A histidine, the only one in the transcription antitermination protein NusB, lies on a helix at the site considered here, near a second helix and the loop that follows it. The binder is a nanobody, numbered sequentially along its chain rather than by an antibody scheme. All structures and outcomes below are computed, and remain plausible but untested predictions.

Target: MRKVGIKSRRKARQLALEVAYRLDLLSEEVNSTCQDVLSREECDNMCREFLTVIITSLEQHIDKIDELIKDSLVNWDFDRLSYIERAIMRIAVAELLGAADVPYKVTLSEAVELAKTYSTPSAAAFINGILDNIVEKLGIKKE

Starting nanobody: QVQLQESGGGLVQAGGSLRLSCAASGNTDNIFRMGWYRQAPGKEREFVAAISIVGSTGYADSVKGRFTISRDNAKNTVYLQMNSLKPEDTAVYYCASGYESYWGQGTQVTVSS

In silico complex, binder last:
Amino acid sequence: MRKVGIKSRRKARQLALEVAYRLDLLSEEVNSTCQDVLSREECDNMCREFLTVIITSLEQHIDKIDELIKDSLVNWDFDRLSYIERAIMRIAVAELLGAADVPYKVTLSEAVELAKTYSTPSAAAFINGILDNIVEKLGIKKE
Amino acid sequence: QVQLQESGGGLVQAGGSLRLSCAASGNTDNIFRMGWYRQAPGKEREFVAAISIVGSTGYADSVKGRFTISRDNAKNTVYLQMNSLKPEDTAVYYCASGYESYWGQGTQVTVSS
């Protein structure tokens, strides 16, 4: 299988992070936030399609996504997560549920890179652990 | 545990159509994507199509425009509509779920020239 659209999908994840962050922090409406983000950023057709998959999955399954994250936390309240950490985990889980052709290890690796870029190395390790547990809870066989 | 059962395979002439079904049973609450793979004699198993619970789809280049994947979430069933079939589509078609963690037994599709 060709690795077409890797850069496009990576861009889509960055945009999804901004959308998820703004929905949570600023209580914005999803459609207007997506329109605003897309008006200011280059996003080709593959990027737009993948962004739509992530955001649709996030909206349709937000309760399940938050439940998975909450159930995987140890000694930490869900509402005490930083907005950026919660947003990264939310979009990563949304991708796990909604993407048709992305290996789970790619989803986890991309979430870790977002955490390294927009938060801290300790947040990246924390997020990796939570997502690894969620993968197990989803019944995904690890190699 | 998840059990997958394929059906709908058979013999068809080139240019014809078939519709495959895959019903999932068992612990289906966390089935978020399902797909189809195929294996021709002497070849490795290859990806054909996949669909997620939100309806996002992916297709192999060799089947784009000819095959359509769909799902009925209420029945935990996915379908593969195969049109304009070619002899090179001849293979055992396998249903897969849970990031390829679960596989069906396969259904034979044979396309005669």
């Amino acid at each position: 299988m060709r690795k077409v659209g890797i850069k496009s999908r990576r861009k889509a994840r960055q945009l999804a992070l901004e959308v998820a962050y703004r929905l949570d922090l600023l209580s914005e409406e999803v459609n207007s936030t997506c329109q605003d983000v897309l008006s200011r950023e280059e996003c080709d057709n593959m990027c737009r399609e993948f962004l739509t998959v992530i955001i649709t999955s996030l909206e349709q399954h937000i309760d399940k996504i938050d439940e998975l994250i909450k159930d995987s936390l140890v000694n930490w309240d869900f509402d005490r997560l930083s907005y950026i950490e919660r947003a990264i985990m939310r979009i990563a889980v949304a991708e796990l549920l909604g993407a048709a052709d992305v290996p789970y290890k790619v989803t986890l690796s991309e979430a870790v890179e977002l955490a390294k870029t927009y938060s801290t190395p300790s947040a990246a390790a924390f997020i990796n652990g939570i997502l690894d547990n969620i993968v197990e809870k989803l019944g995904i066989k690890k190699e | 545990q998840v059990q997958l059962q394929e059906s709908g395979g058979g013999l068809v002439q080139a240019g014809g159509s078939l519709r495959l079904s895959c019903a999932a049973s068992g612990n289906t609450d966390n089935i978020f994507r399902m797909g189809w793979y195929r294996q021709a004699p002497g070849k490795e198993r290859e990806f054909v199509a996949a669909i997620s619970i939100v309806g996002s789809t992916g297709y192999a280049d060799s089947v784009k425009g000819r095959f359509t994947i769909s799902r009925d979430n209420a029945k935990n069933t996915v379908y593969l509509q195969m049109n304009s079939l070619k002899p090179e589509d001849t293979a055992v078609y396998y249903c897969a779920s849970g990031y390829e963690s679960y596989w069906g037994q396969g259904t034979q599709v044979t396309v005669s020239s």

The starting design serves as the current lead until a mutant displaces it. Every edited residue belongs to the binder.

Valine 54 to asparagine alters a CDR2 residue resting against target Ser57 and Gly98. Judged against the current lead, it confers greatly diminished predicted binding. No reliable pose emerges, probably because a polar amide suits this close packing poorly.

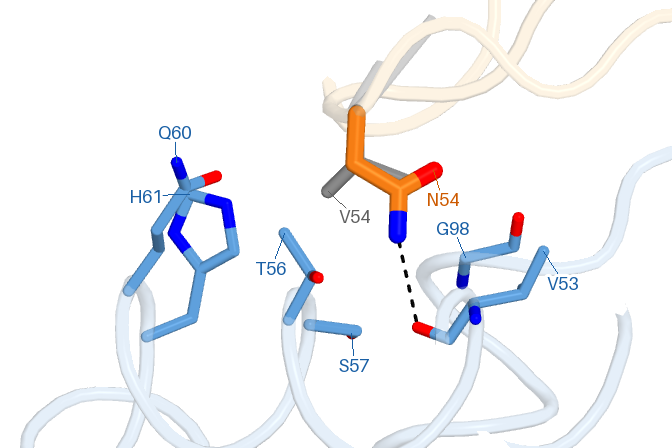
Valine 54 to asparagine near target Ser57 and Gly98, with the old side chain gray, the new one orange and target residues blue. These views use one predicted model apiece and draw its polar contacts as dashes; the text counts only contacts that most of the models share.

Tyrosine 99 to serine replaces a CDR3 residue that hydrogen-bonds to the backbone of target Leu96 and lies against Leu96, Tyr104 and Ile140. Computationally, this mutant binds very unfavorably compared with the current lead. Its placement is uncertain; serine is presumably too short to cover that hydrophobic patch or reach the backbone.

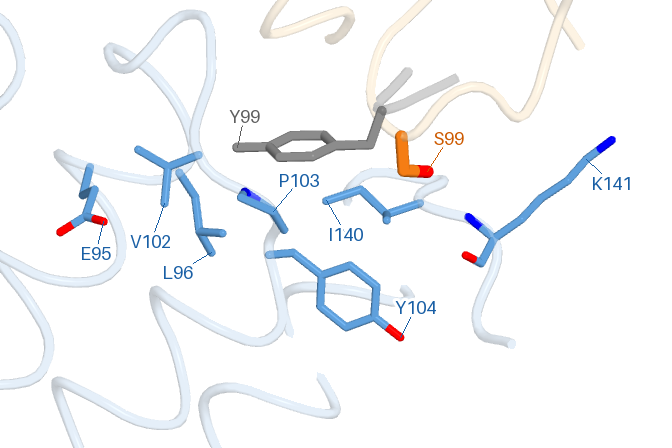
Tyrosine 99 to serine, overlaid on the lead's pose, with target Leu96, Tyr104 and Ile140.

Consider serine 101 to phenylalanine, in CDR3, where the serine touches target Lys141 and makes hydrogen bonds involving both backbones. Predicted affinity is sharply lowered, with no dependable pose. A bulky ring lacking a hydroxyl may disrupt this close polar pairing.

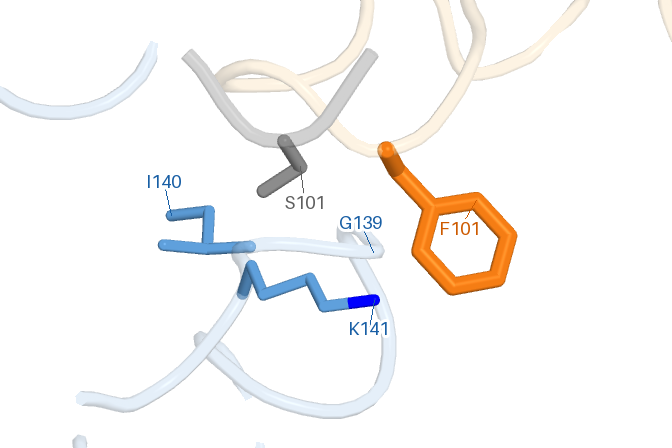
Serine 101 to phenylalanine, with target Gly139, Ile140 and Lys141.

Tyrosine 99 to phenylalanine removes only the hydroxyl from the residue that bonds to target Leu96 and contacts Tyr104 and Ile140. In this model, the binder appears much worse at binding, and its position is unresolved. Since the ring remains, the hydrogen bond seems necessary alongside the packing.

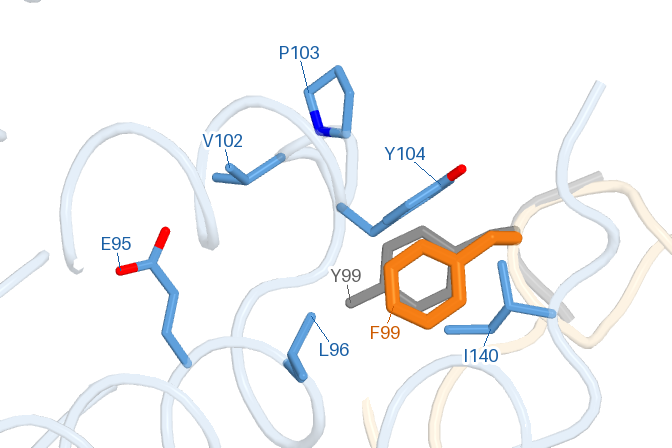
Tyrosine 99 to phenylalanine, with target Leu96, Tyr104 and Ile140.

Asparagine 30 to tyrosine changes a CDR1 residue hydrogen-bonded to target Lys64. Against the current lead, it confers diminished predicted binding. No trustworthy pose results, and the longer, rigid side chain may fit badly beside the lysine.

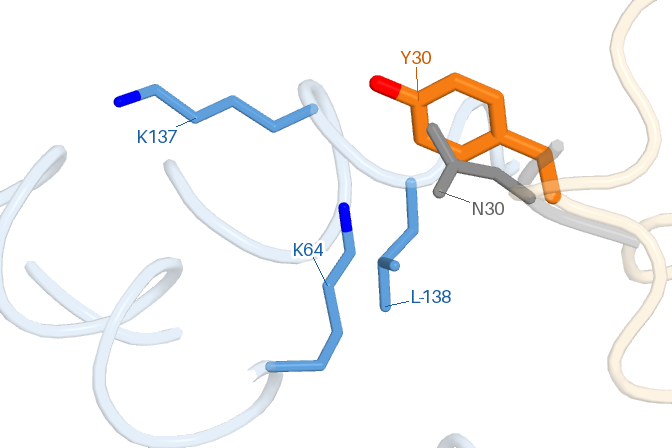
Asparagine 30 to tyrosine, with target Lys64, Lys137 and Leu138.

Valine 54 to isoleucine and serine 56 to asparagine come together in CDR2, where the valine touches target Ser57 and Gly98 and the serine touches target Val53. Computationally, this mutant binds favorably by comparison and becomes the current lead. Ile54 adds contacts with target Val53 and Thr56, while Asn56 keeps Val53 and gains packing and a backbone hydrogen bond at target Ala100. Binder Asn30 also picks up target Leu138. Fuller packing and the new bond could both help, but their shares cannot be separated.

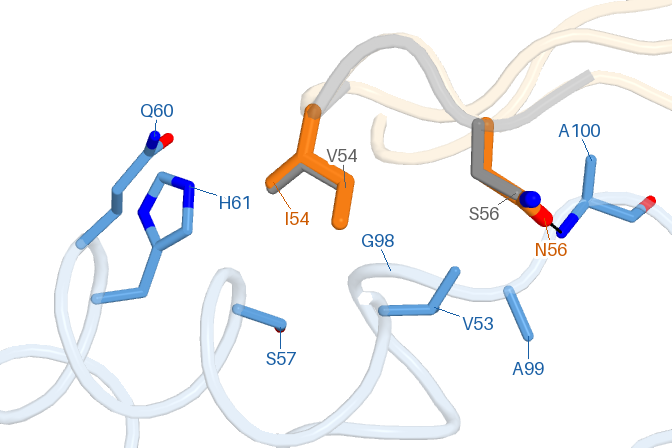
Valine 54 to isoleucine and serine 56 to asparagine, with target Val53, Ser57, Gly98 and Ala100.

Consider glycine 58 to alanine, at a CDR2 position that only grazes target Ala100 and Asp101. Predicted affinity is raised, and the edit is carried forward. Ala58 settles against target Asp101, although binder Ser52 loses touch with Ala100. The methyl plausibly fills a small gap and may stiffen the backbone.

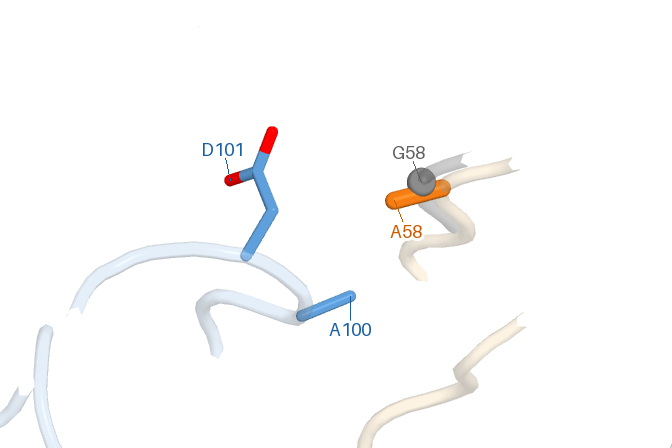
Glycine 58 to alanine, with target Ala100 and Asp101.

Asparagine 56 to valine is paired with serine 101 to leucine. The asparagine contacts target Val53 and bonds to the Ala100 backbone; the serine now bonds to the backbones of target Gly139 and Lys141. In this model, the pair leaves the binder far worse at binding, without a settled pose. Neither new side chain can hydrogen-bond, so either could be responsible.

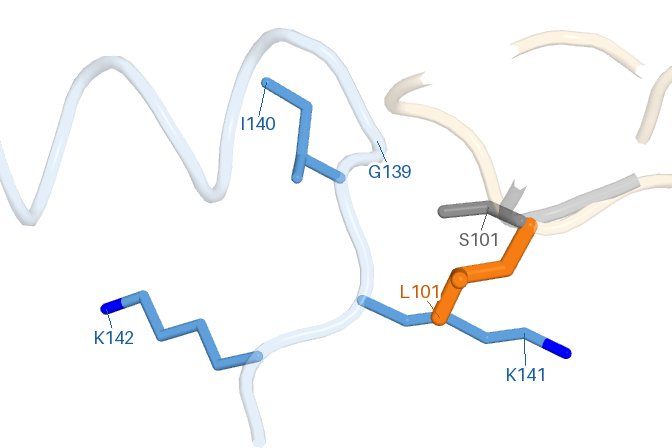
Serine 101 to leucine, overlaid on the lead's pose, with target Gly139 and Lys141.

Isoleucine 53 to tyrosine enlarges a CDR2 residue lying against target His61. Judged against the current lead, it confers strongly diminished predicted binding. The binder cannot be placed reliably, which suggests too little room for a ring.

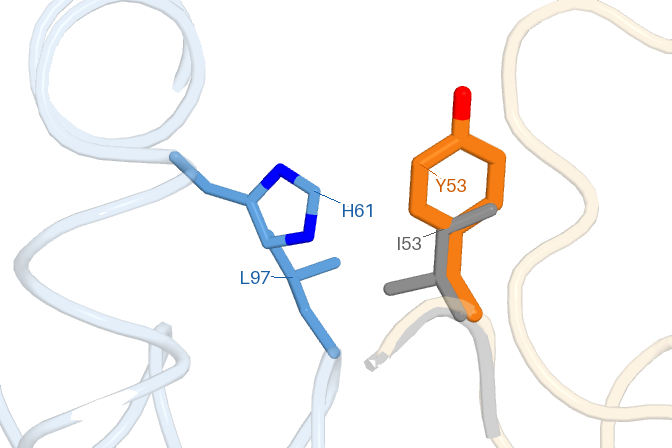
Isoleucine 53 to tyrosine, with target His61 and Leu97.

Isoleucine 53 to arginine changes the same neighbor of target His61. Computationally, this mutant binds far less favorably than the current lead, again without a credible pose. Size may be the shared problem, perhaps compounded by positive charge near target Lys64.

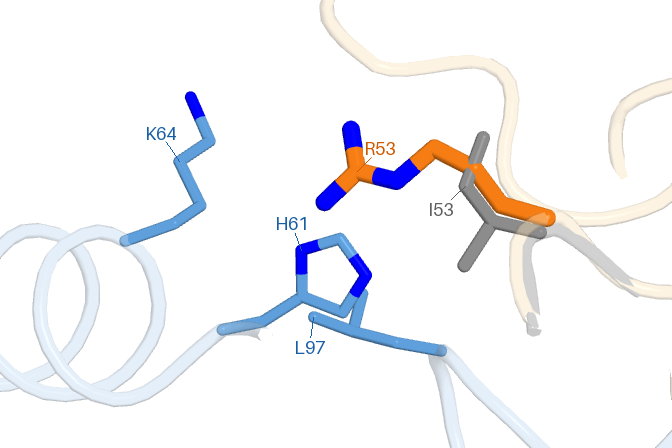
Isoleucine 53 to arginine, overlaid on the lead's pose, with target His61, Lys64 and Leu97.

Consider threonine 57 to leucine with serine 101 to asparagine. The CDR2 threonine scarcely reaches target Ala100, whereas the serine bonds to target Gly139 and Lys141. Predicted affinity is greatly lowered, and no clear pose is found. Even a polar replacement may be too long at position 101, although the leucine could also be at fault.

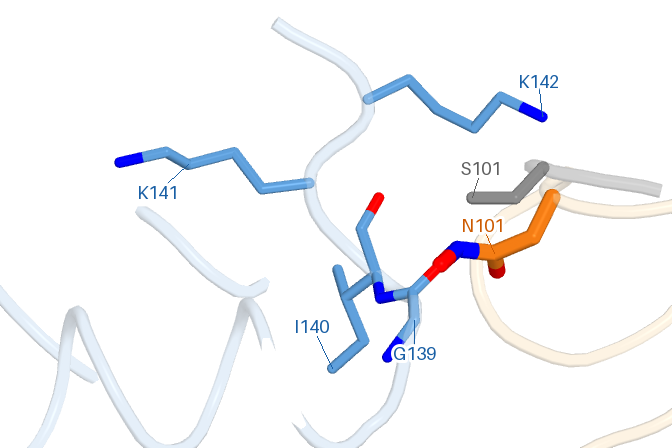
Serine 101 to asparagine, with target Gly139 and Lys141.

Serine 52 to histidine accompanies tyrosine 99 to threonine. The CDR2 serine touches target Gly98 and bonds to its backbone, and the tyrosine spans target Leu96, Tyr104 and Ile140. In this model, the mutant appears much worse at binding and has no convincing pose. Threonine probably shares serine's lack of reach at position 99, and histidine may crowd target Gly98; neither effect is isolated.

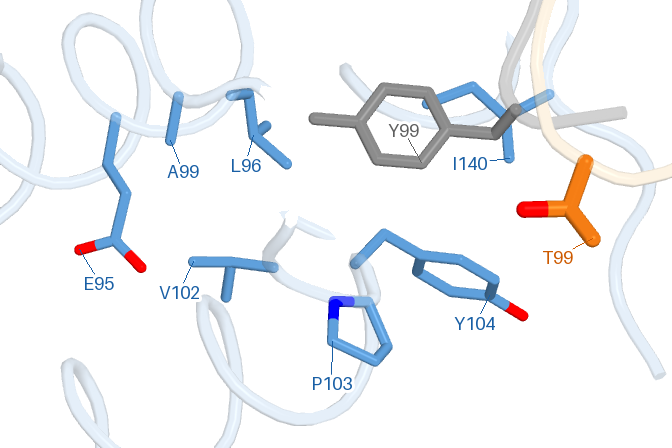
Tyrosine 99 to threonine, overlaid on the lead's pose, with target Leu96, Tyr104 and Ile140.

Asparagine 56 to isoleucine alone replaces the residue that touches target Val53 and bonds to the Ala100 backbone. Relative to the current lead, it confers greatly diminished predicted binding, and the pose becomes uncertain. This position seems to need a polar side chain rather than a branched hydrocarbon.

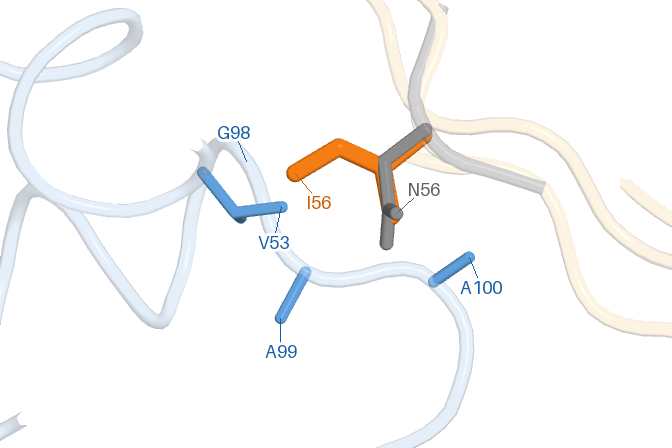
Asparagine 56 to isoleucine, overlaid on the lead's pose, with target Val53 and Ala100.

Isoleucine 54 to leucine is combined with serine 101 to methionine. The isoleucine nestles among target Val53, Thr56, Ser57 and Gly98, and the serine bonds to target Gly139 and Lys141. Computationally, the mutant binds very unfavorably, with no dependable placement. Leucine's different branching may matter, but every mutant that enlarges Ser101 fares badly, so methionine alone might account for it.

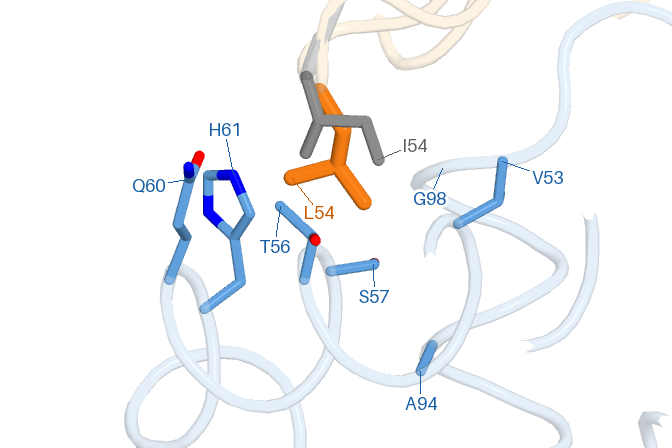
Isoleucine 54 to leucine, overlaid on the lead's pose, with target Val53, Thr56, Ser57 and Gly98.

Consider alanine 58 to valine, where the methyl rests on target Asp101. Predicted affinity is steeply lowered, and the pose is unresolved. The gap apparently accommodates one methyl but not a branched side chain.

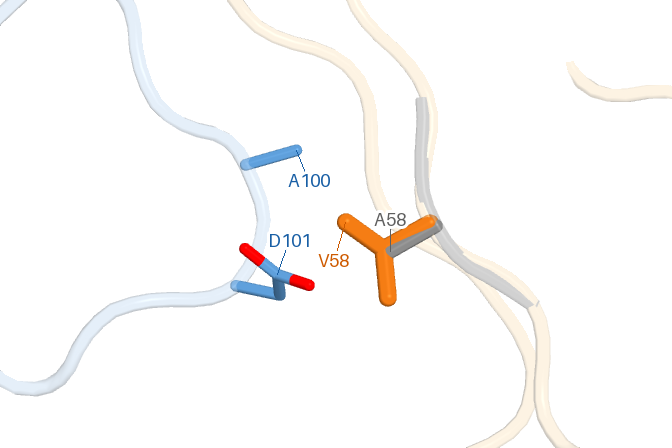
Alanine 58 to valine, overlaid on the lead's pose, with target Ala100 and Asp101.

Isoleucine 31 to valine trims a CDR1 residue with no consistent target contact. In this model, the binder appears better at binding and becomes the current lead. Val31 makes no consistent contact either. Binder Tyr102 gains packing on target Lys141 and a bond to the Gly139 backbone, while binder Asn30 loses its contacts with target Lys64, Lys137 and Leu138. These shifts do not clearly explain the gain, which may be indirect.

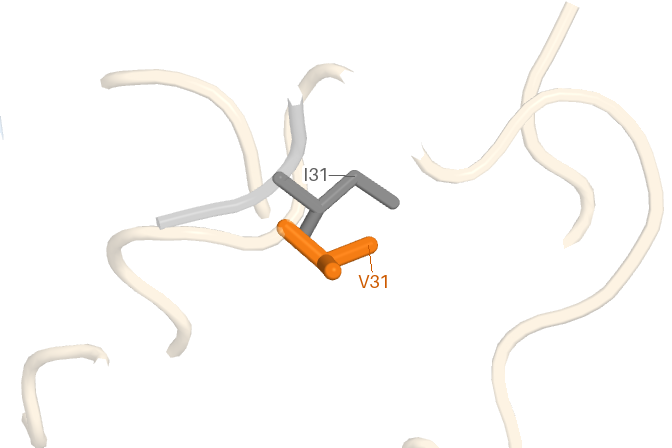
Isoleucine 31 to valine, with no target residue close enough to be drawn.

Isoleucine 53 to threonine changes a residue now lying against target His61 and Leu97. Judged against the current lead, it confers improved predicted binding and is kept. Thr53 hydrogen-bonds to target His61. Binder Asn30 regains its three contacts, and binder Tyr102 gives up those it had acquired. A compact side chain with a hydroxyl likely suits the histidine better than hydrocarbon or bulk.

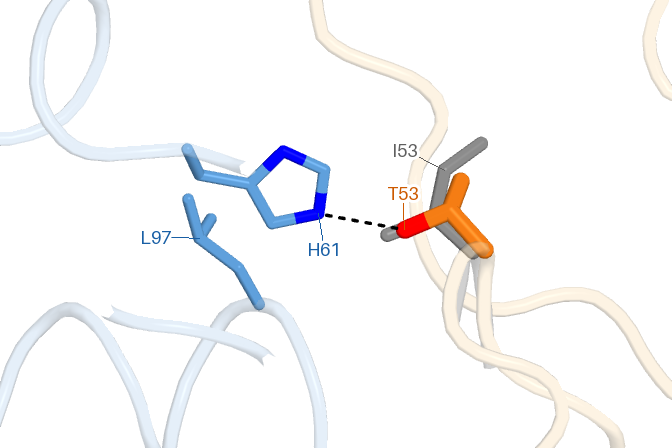
Isoleucine 53 to threonine, with target His61 and Leu97.

Serine 52 to aspartate replaces the residue that touches target Gly98 and bonds to its backbone. Computationally, this mutant binds far less favorably than the current lead, with no reliable pose. Like histidine, aspartate may be too large here, and its carboxylate cannot donate a hydrogen bond to a backbone carbonyl.

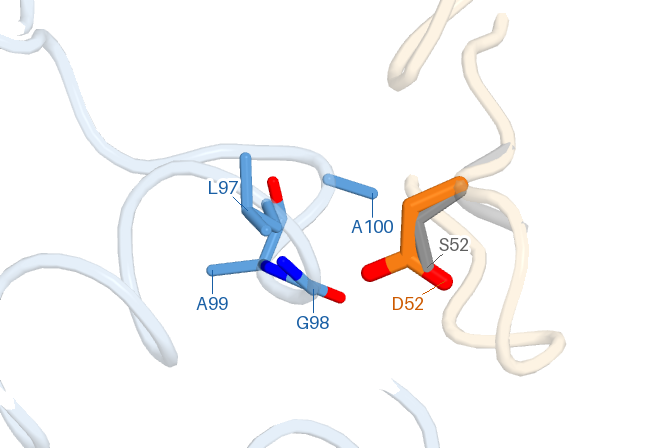
Serine 52 to aspartate, overlaid on the lead's pose, with target Gly98 and Ala100.

The best design overall carries isoleucine 31 to valine, isoleucine 53 to threonine, valine 54 to isoleucine, serine 56 to asparagine and glycine 58 to alanine. It is predicted to bind far better than the starting nanobody, and its interface is modelled with confidence.

Final nanobody: QVQLQESGGGLVQAGGSLRLSCAASGNTDNVFRMGWYRQAPGKEREFVAAISTIGNTAYADSVKGRFTISRDNAKNTVYLQMNSLKPEDTAVYYCASGYESYWGQGTQVTVSS

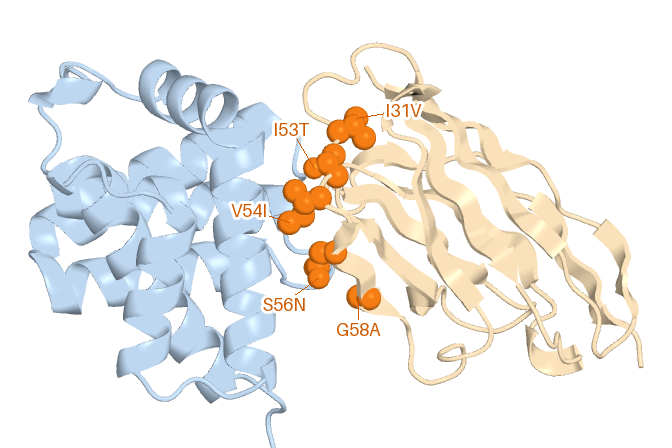
The final complex, with the target pale blue, the binder pale orange and side chains that differ from the start as orange spheres.

The predictions favor a binder that hydrogen-bonds to NusB's exposed backbone with closely sized side chains. Binder Tyr99 appears to need both its ring, for target Leu96, Tyr104 and Ile140, and its hydroxyl, for the Leu96 backbone. Serines at binder positions 52 and 101 suit the backbone at target Gly98 and at Gly139 and Lys141, respectively, while binder Asn56 and the unedited Arg33 bond to the loop around target Ala100. Compact polar residues are favored opposite target His61 (binder Thr53) and Lys64 (binder Asn30). Nonpolar packing comes from binder Ile54 against the helix bearing target Ser57, Ala58 against target Asp101, and the unedited Phe32 against target Leu97, with valine preferred at binder position 31 for unclear reasons. The predictions argue against bulky residues at binder positions 30, 52, 53, 58 and 101, an amide at 54, a branched hydrocarbon at 56, and loss of either the ring or the hydroxyl at 99.